Reading a nanobody interface on a membrane lipoprotein

An isoleucine sits at the heart of this site, near the end of a helix that runs into a short, glycine-containing turn. The target is a membrane lipoprotein, possibly just one domain of it, and the binder is a nanobody. All structures and binding effects here come from computation, with nothing measured.

Target sequence: MQANDFVKKHILEHLIGLGLEHHTAIACADKGVEFYNRQVANARDPFKEACDYAGNIAMQRNAKFKYKSPTSKRQARQKRPQEAFKF

Starting nanobody: QVQLVESGGGLVRTGGSLRLSCAASGSSLSGSVVKWYRQAPGLQREWIATILIMGGVNYASSVEGRFTGSRENEETVYLYLNNLEPEDTAVYYCEVVSLDTLEAYWGQGTQVTVSS

A model of the two together, with the target as the first chain:
């Protein structure tokens, strides 16, 4: 119960944070929680996998939504374009 | 009920800067994400930035590097608009989404006009 609320809030913040409309984000986060609860004990990154599951559903529902997986630490949420010149 | 007021819009020349604010009354923003949108006449509303609960900011590619979001305090957030171009002309809106109640609130918007 309490773990589901925690997972939902994290997925929801991530999706809303990428610009998803909030009603859609709530519906997708509910699906992400369902996925999270079905994961086996050996899941490598269950929060990220649940976010990615929800994000894929969101892209199916909104072709303009550009999903990006969460970073494990969230240390550099504000990025400069310099990643683009690493090739 | 949360009341949101955007302010700081105005007329500015190309290359200019503005600071928009989104101020809440009747509630704190500390448990909420704050999103910025803009809408030019005849176009669909465009998401441009989200200020996360812990203060990190995600930007749409159209504004990244030019716009900066920040939290001022528990009632106010800012969006700094730099290097403005005529294509940035729009009404700018904040949307506050509470992660506790799952409710969202919109302000009435503030006009930004960028002249050539």
């Amino acid at each position: 119960m309490q773990a589901n609320d925690f997972v939902k809030k994290h997925i929801l913040e991530h999706l809303i944070g990428l610009g998803l409309e909030h009603h859609t984000a709530i519906a997708c986060a509910d699906k992400g929680v369902e996925f999270y609860n079905r994961q086996v004990a050996n899941a490598r990154d269950p929060f990220k996998e649940a976010c990615d599951y929800a994000g894929n559903i969101a892209m199916q529902r909104n072709a303009k939504f550009k999903y990006k997986s969460p970073t494990s630490k969230r240390q550099a949420r504000q990025k400069r374009p310099q990643e683009a010149f690493k090739f | 009920q949360v009341q949101l007021v955007e302010s700081g819009g105005g007329l500015v020349r190309t290359g200019g800067s503005l600071r928009l604010s989104c101020a809440a009354s009747g509630s704190s923003l500390s448990g909420s994400v704050v999103k910025w949108y803009r809408q030019a006449p005849g176009l669909q509303r465009e998401w441009i930035a989200t200020i996360l609960i812990m203060g990190g900011v995600n930007y749409a590619s159209s504004v990244e590097g030019r716009f900066t979001g920040s939290r001022e305090n528990e009632e106010t957030v800012y969006l700094y608009l730099n290097n403005l171009e005529p294509e940035d002309t729009a009404v700018y809106y904040c949307e506050v989404v509470s992660l506790d109640t799952l409710e969202a609130y919109w302000g009435q918007g503030t006009q930004v006009t960028v002249s050539s």

That isoleucine is the target's Ile16, with Lys9, Leu12 and Glu13 before it, and Gly17 to His22 forming the turn beyond. Nanobody numbering is sequential along the chain. Every mutation is in the nanobody, and every contact partner named belongs to the target. Each mutant is compared with the template, the best design so far.

Q: Val33 in CDR1 rests on Glu13 and Ile16, Ile53 in CDR2 contacts Glu13, and Ser30 has no steady partner. What comes of serine 30 to isoleucine, valine 33 to proline and isoleucine 53 to valine?

A: Predicted binding is weaker. Pro33 and Val53 keep the old contacts and Ile30 finds none, so the contacts offer no explanation.

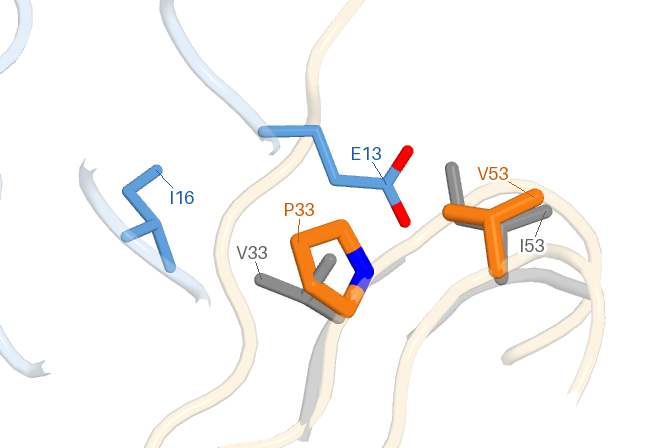
Valine 33 to proline and isoleucine 53 to valine beside Glu13 and Ile16, with old side chains gray, new ones orange and target residues blue. Throughout, dashed lines are the polar contacts of just the one model drawn; the text goes by what most predictions agree on, which may be fewer bonds.

Q: Lys35 in CDR1 touches Ile16 and Gly19 and hydrogen-bonds to the Leu20 backbone. In CDR3, Asp100 forms a salt bridge with Lys9, and Ala104 meets His22. What about lysine 35 to arginine, aspartate 100 to serine and alanine 104 to threonine?

A: The modelled interaction is about unchanged. Arg35 bonds to the backbones of Ile16 and Leu20, while Ser100 gives up the salt bridge. Thr104 stays on His22, which gains a bond from the Leu102 backbone but loses Val97. Gains and losses may cancel.

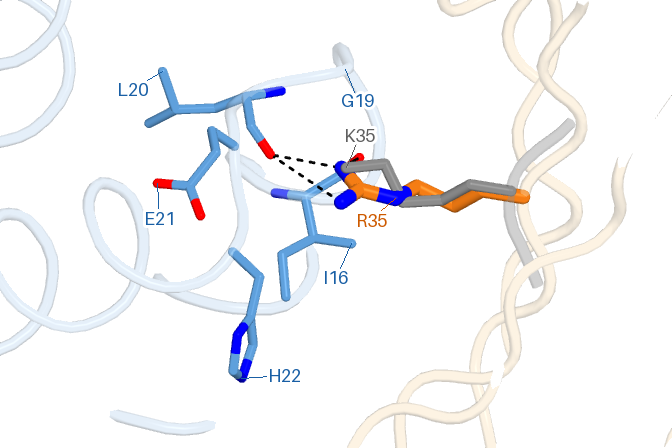
Lysine 35 to arginine, with Ile16 and Gly19 through His22.

Q: Val97 in CDR3 lies against Ile16 and His22, while Val57 and Tyr59 in CDR2 have no lasting contact. How do valine 57 to threonine, tyrosine 59 to histidine and valine 97 to threonine fare?

A: This mutant is predicted to bind more weakly. Thr97 reaches only Ile16, Lys35 leaves Gly19, and Thr50 loses its bond to Ile16. A hydroxyl may suit this nonpolar spot poorly, though the other mutations could contribute.

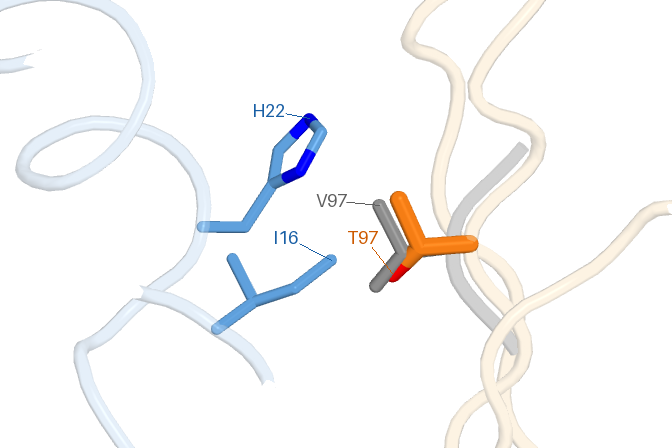
Valine 97 to threonine near Ile16 and His22.

Q: Val33 and Lys35 both touch Ile16, and Tyr59 stands clear. What follows from valine 33 to isoleucine, lysine 35 to isoleucine and tyrosine 59 to phenylalanine?

A: A predicted loss, with a shifted pose. Both isoleucines touch Ile16, but Ile35 cannot bond to Leu20, and Thr50 loses its bond to Gly17. A new bond from Glu95 to His22 apparently fails to compensate.

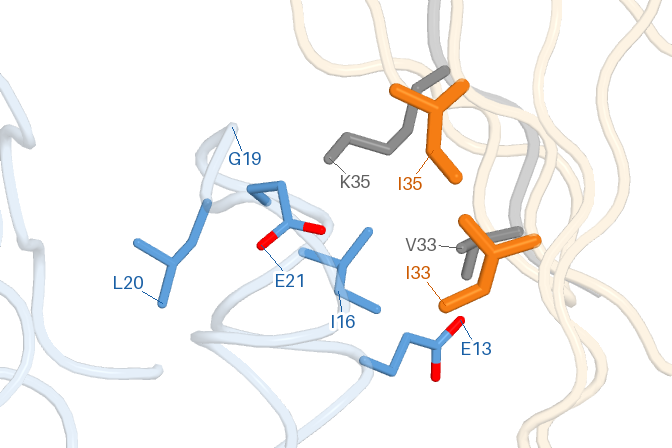
Lysine 35 to isoleucine and valine 33 to isoleucine, with Glu13, Ile16 and Leu20.

Q: Lys35 and Asn58 bond to the backbone at Leu20 and Gly17 respectively, and Ala104 touches His22. What happens with lysine 35 to leucine, asparagine 58 to tyrosine and alanine 104 to histidine?

A: Predicted binding is far weaker, and the nanobody cannot be placed reliably. Replacing two side chains that grip the turn is a plausible cause, but neither is tested alone.

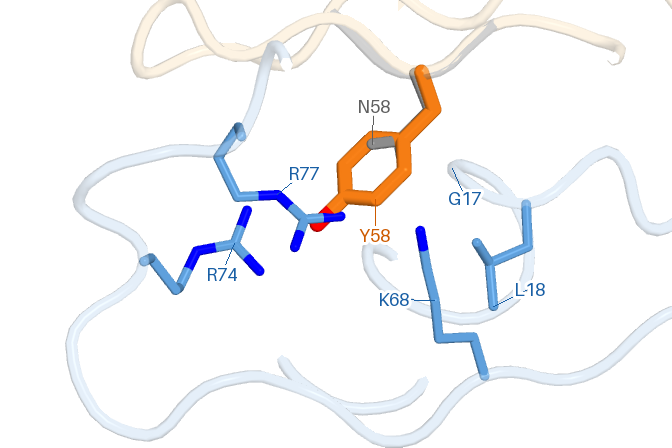
Asparagine 58 to tyrosine in an overlay, with Gly17, Leu18, Lys68, Arg74 and Arg77.

Q: Lys35 still touches Ile16 and Gly19 and bonds to Leu20. What does lysine 35 to arginine do by itself?

A: The modelled interaction gets stronger, and Arg35 joins the template. It bonds to the backbones of both Ile16 and Leu20, probably because its broad guanidinium group can reach both carbonyls.

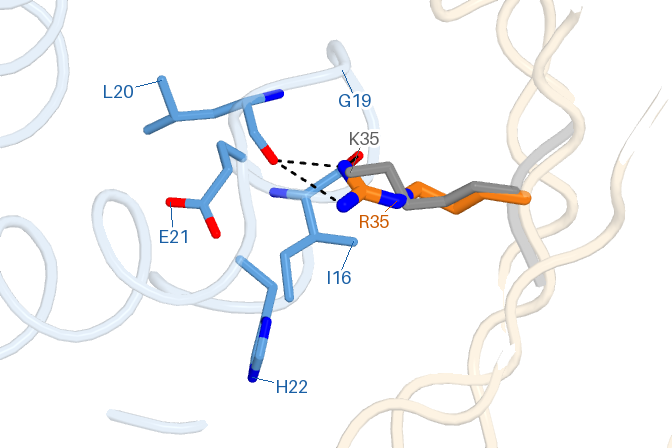
Lysine 35 to arginine beside Ile16, Gly19 and Leu20.

Q: Leu102 in CDR3 touches Ile26, and its backbone bonds to His22. How does leucine 102 to phenylalanine compare?

A: Predicted binding stays about level, so the template stands. The ring keeps those contacts and adds Lys8, Lys9 and Leu12. Touching more residues need not bring a predicted gain.

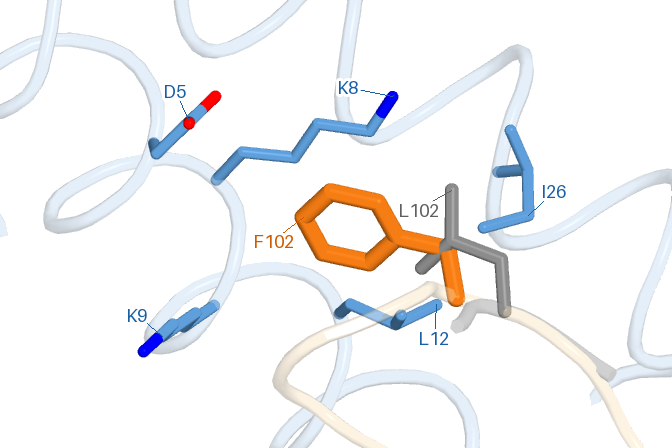
Leucine 102 to phenylalanine among Asp5, Lys8, Lys9, Leu12 and Ile26.

Q: Asp100 pairs with Lys9. What is the effect of aspartate 100 to tryptophan?

A: The modelled interaction gets weaker. Trp100 leans on Lys9, but this seems a poor substitute for the attraction of opposite charges.

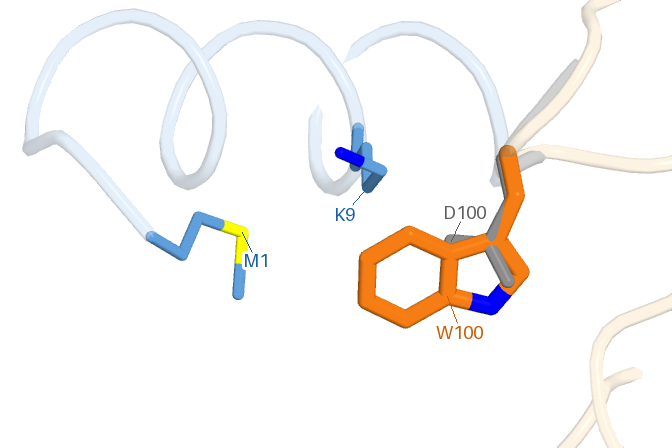
Aspartate 100 to tryptophan near Met1 and Lys9.

Q: Leu52 touches Glu13, Asn58 bonds to Gly17, and Leu99 covers Lys9, Leu12 and Glu13. What about leucine 52 to tyrosine, asparagine 58 to tryptophan and leucine 99 to arginine?

A: A large predicted loss. The nanobody docks elsewhere, with Tyr52 on Lys48 and Glu49, Trp58 on Arg44, Asp45 and Arg74, and the Arg99 backbone bonded to the target's Tyr53. The original site probably cannot accommodate these larger side chains together.

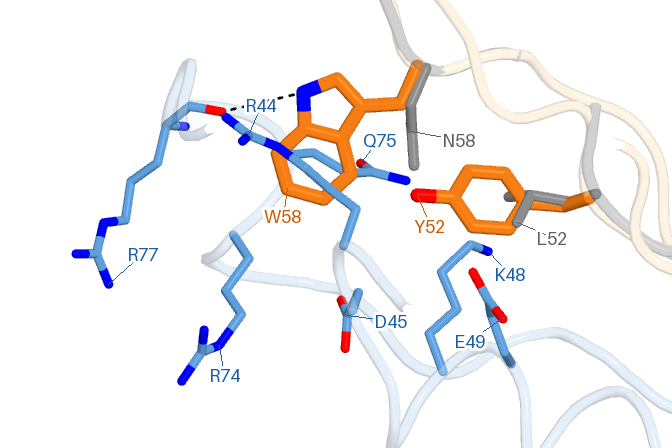
Asparagine 58 to tryptophan and leucine 52 to tyrosine in an overlay, with Arg44, Asp45, Lys48, Glu49 and Arg74.

Q: Ile53 contacts Glu13, Val57 has no steady partner, and Leu102 meets His22 and Ile26. What comes of isoleucine 53 to valine, valine 57 to threonine and leucine 102 to phenylalanine?

A: This mutant is predicted to bind more tightly and becomes the template. Val53 keeps the backbone bond to Glu13, Thr57 stays clear, and Phe102 again adds Lys8, Lys9 and Leu12. Since Phe102 alone made little difference, the others presumably contribute, in a way the contacts do not reveal.

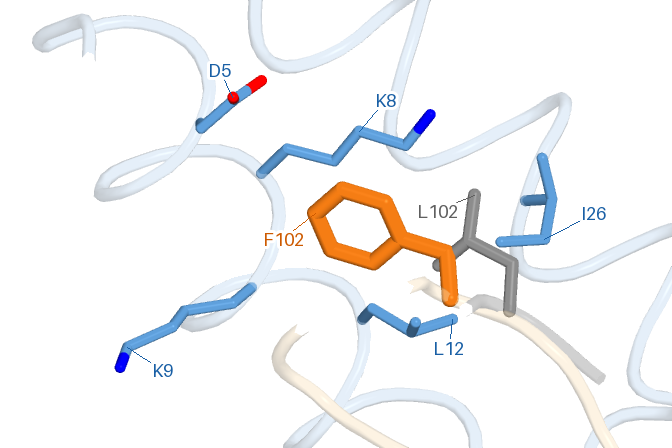
Leucine 102 to phenylalanine, with Asp5, Lys8, Lys9, Leu12 and Ile26.

Q: Arg35 bonds to Ile16 and Leu20, Glu103 grazes His22, and Ala104 rests against it. How do arginine 35 to lysine, glutamate 103 to arginine and alanine 104 to asparagine fare?

A: Predicted binding is stronger, and all three carry forward. Lys35 now makes both backbone bonds, suggesting that the bonds matter more than which basic residue supplies them. Arg103 and Asn104 meet His22 much as their predecessors did, leaving the source of the gain unclear.

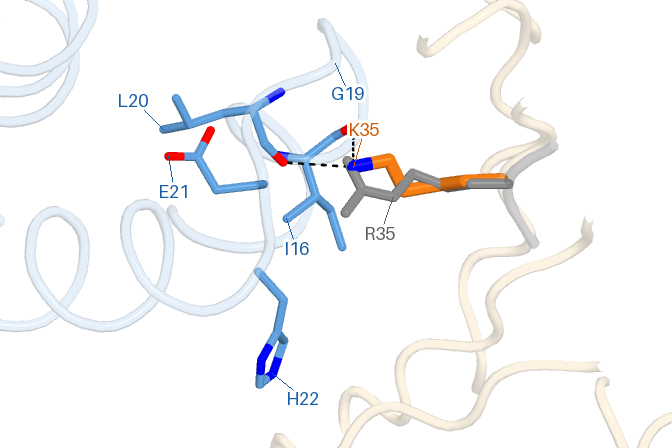
Arginine 35 to lysine, with Ile16 and Gly19 through His22.

Q: Leu52 lies against Glu13. What does leucine 52 to methionine do?

A: The modelled interaction holds about steady, and the template keeps leucine. Met52 reaches Gly17 as well as Glu13, so a flexible nonpolar side chain of similar size seems acceptable.

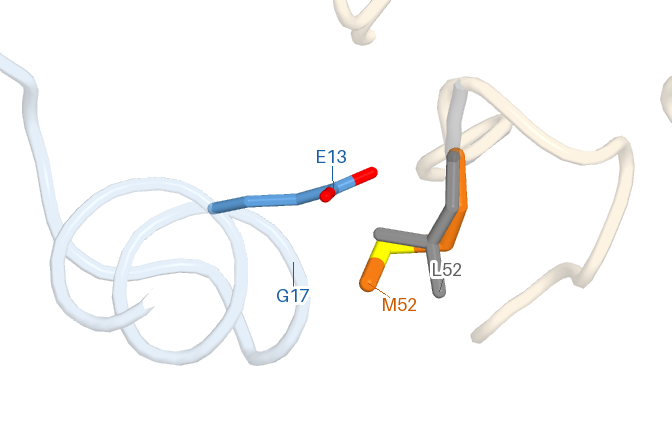
Leucine 52 to methionine beside Glu13 and Gly17.

Q: Thr50 in CDR2 bonds to the backbones of Ile16 and Gly17, while Arg103 and Asn104 border His22. What follows from threonine 50 to valine, arginine 103 to phenylalanine and asparagine 104 to leucine?

A: The mutant is predicted to bind far more weakly, with no trustworthy pose. Valine has threonine's shape without its hydroxyl, so lost hydrogen bonds are a likely factor, though the CDR3 mutations may share the blame.

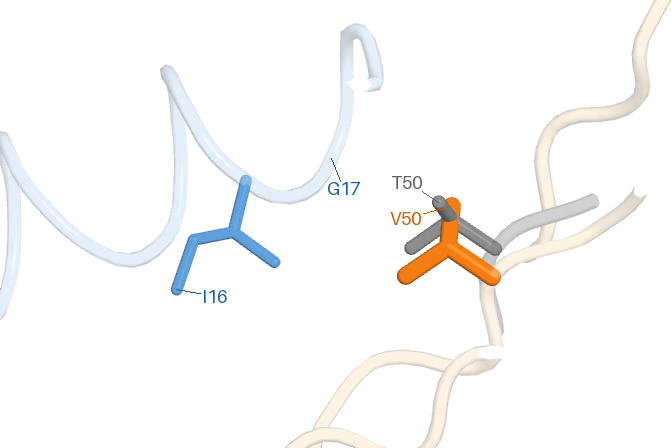
Threonine 50 to valine near Ile16 and Gly17.

Q: Val33 sits on Glu13 and Ile16, and Glu95 and Arg103 just brush His22. What happens with valine 33 to arginine, glutamate 95 to aspartate and arginine 103 to histidine?

A: Predicted binding is much weaker, and no dependable pose emerges. Arginine may be too long for the space against the helix, but its effect is not isolated.

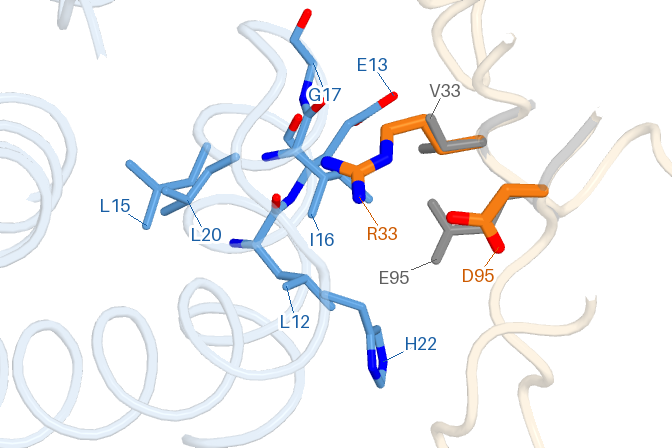
Valine 33 to arginine and glutamate 95 to aspartate in an overlay, with Glu13, Ile16, Leu20 and His22.

Q: Val97 touches Ile16 and His22. What about valine 97 to isoleucine?

A: The predicted loss is large. Ile97 keeps both partners, but Lys35 loses its bond to Ile16, and the framework's Trp47 comes off Leu18 and Gly19. The extra carbon probably wedges the nanobody away from the turn.

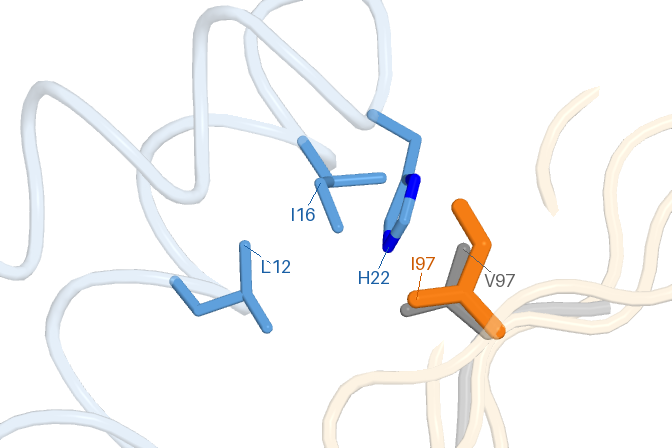
Valine 97 to isoleucine among Leu12, Ile16 and His22.

Q: Val33 meets Glu13 and Ile16, Phe102 spans Asp5, Lys8, Lys9, Leu12 and Ile26, and Asn104 touches His22. How do valine 33 to tyrosine, phenylalanine 102 to leucine and asparagine 104 to threonine compare?

A: The modelled interaction gets far weaker. The nanobody moves, putting Tyr33 by the target's Asp52, Tyr53 and Asn56, and Leu102 and Thr104 around Phe35. Leu102 and Thr104 have both fitted the original site before, so tyrosine's bulk is the leading suspect.

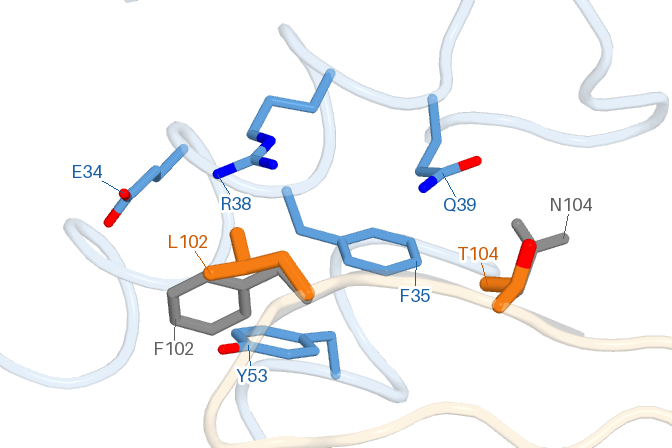
Phenylalanine 102 to leucine and asparagine 104 to threonine in an overlay, with Glu34, Phe35, Arg38 and Tyr53.

The best design overall carries Val53, Thr57, Phe102, Arg103 and Asn104, with lysine restored at position 35. It is predicted to bind far more tightly than the starting nanobody, in a confidently modelled pose.

Final nanobody: QVQLVESGGGLVRTGGSLRLSCAASGSSLSGSVVKWYRQAPGLQREWIATILVMGGTNYASSVEGRFTGSRENEETVYLYLNNLEPEDTAVYYCEVVSLDTFRNYWGQGTQVTVSS

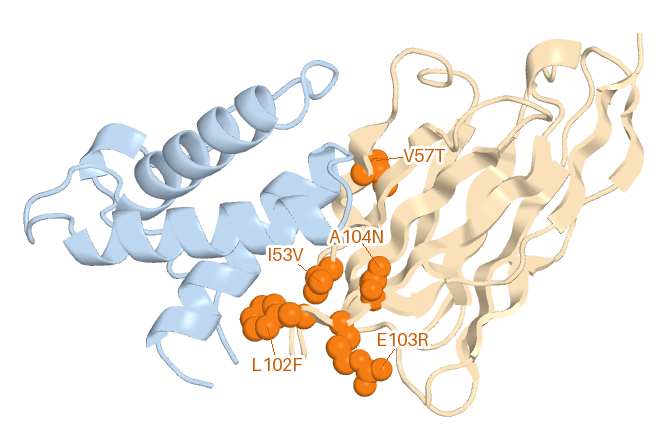
The whole final complex, with the target pale blue, the nanobody pale orange and side chains that differ from the start as orange spheres.

The predictions favor a binder that hydrogen-bonds to the backbone around the target's turn: lysine or arginine at position 35 for Ile16 and Leu20, Thr50 for Ile16 and Gly17, and Asn58 for Gly17, with Trp47 covering Leu18 and Gly19. Against Ile16 they favor compact valines at positions 33 and 97. Along the helix, nonpolar Leu52, Val53 and Leu99 meet Glu13, while Phe102 spreads from Asp5 to Ile26 and Asn104 rests on His22. Aspartate is preferred over tryptophan at position 100, although its salt bridge is not among the final contacts.

The predictions argue against enlarging position 97, even by one carbon. Less certainly, since these mutations come in groups, they also discourage bulky residues at 33 or 58 and nonpolar ones at 35 or 50.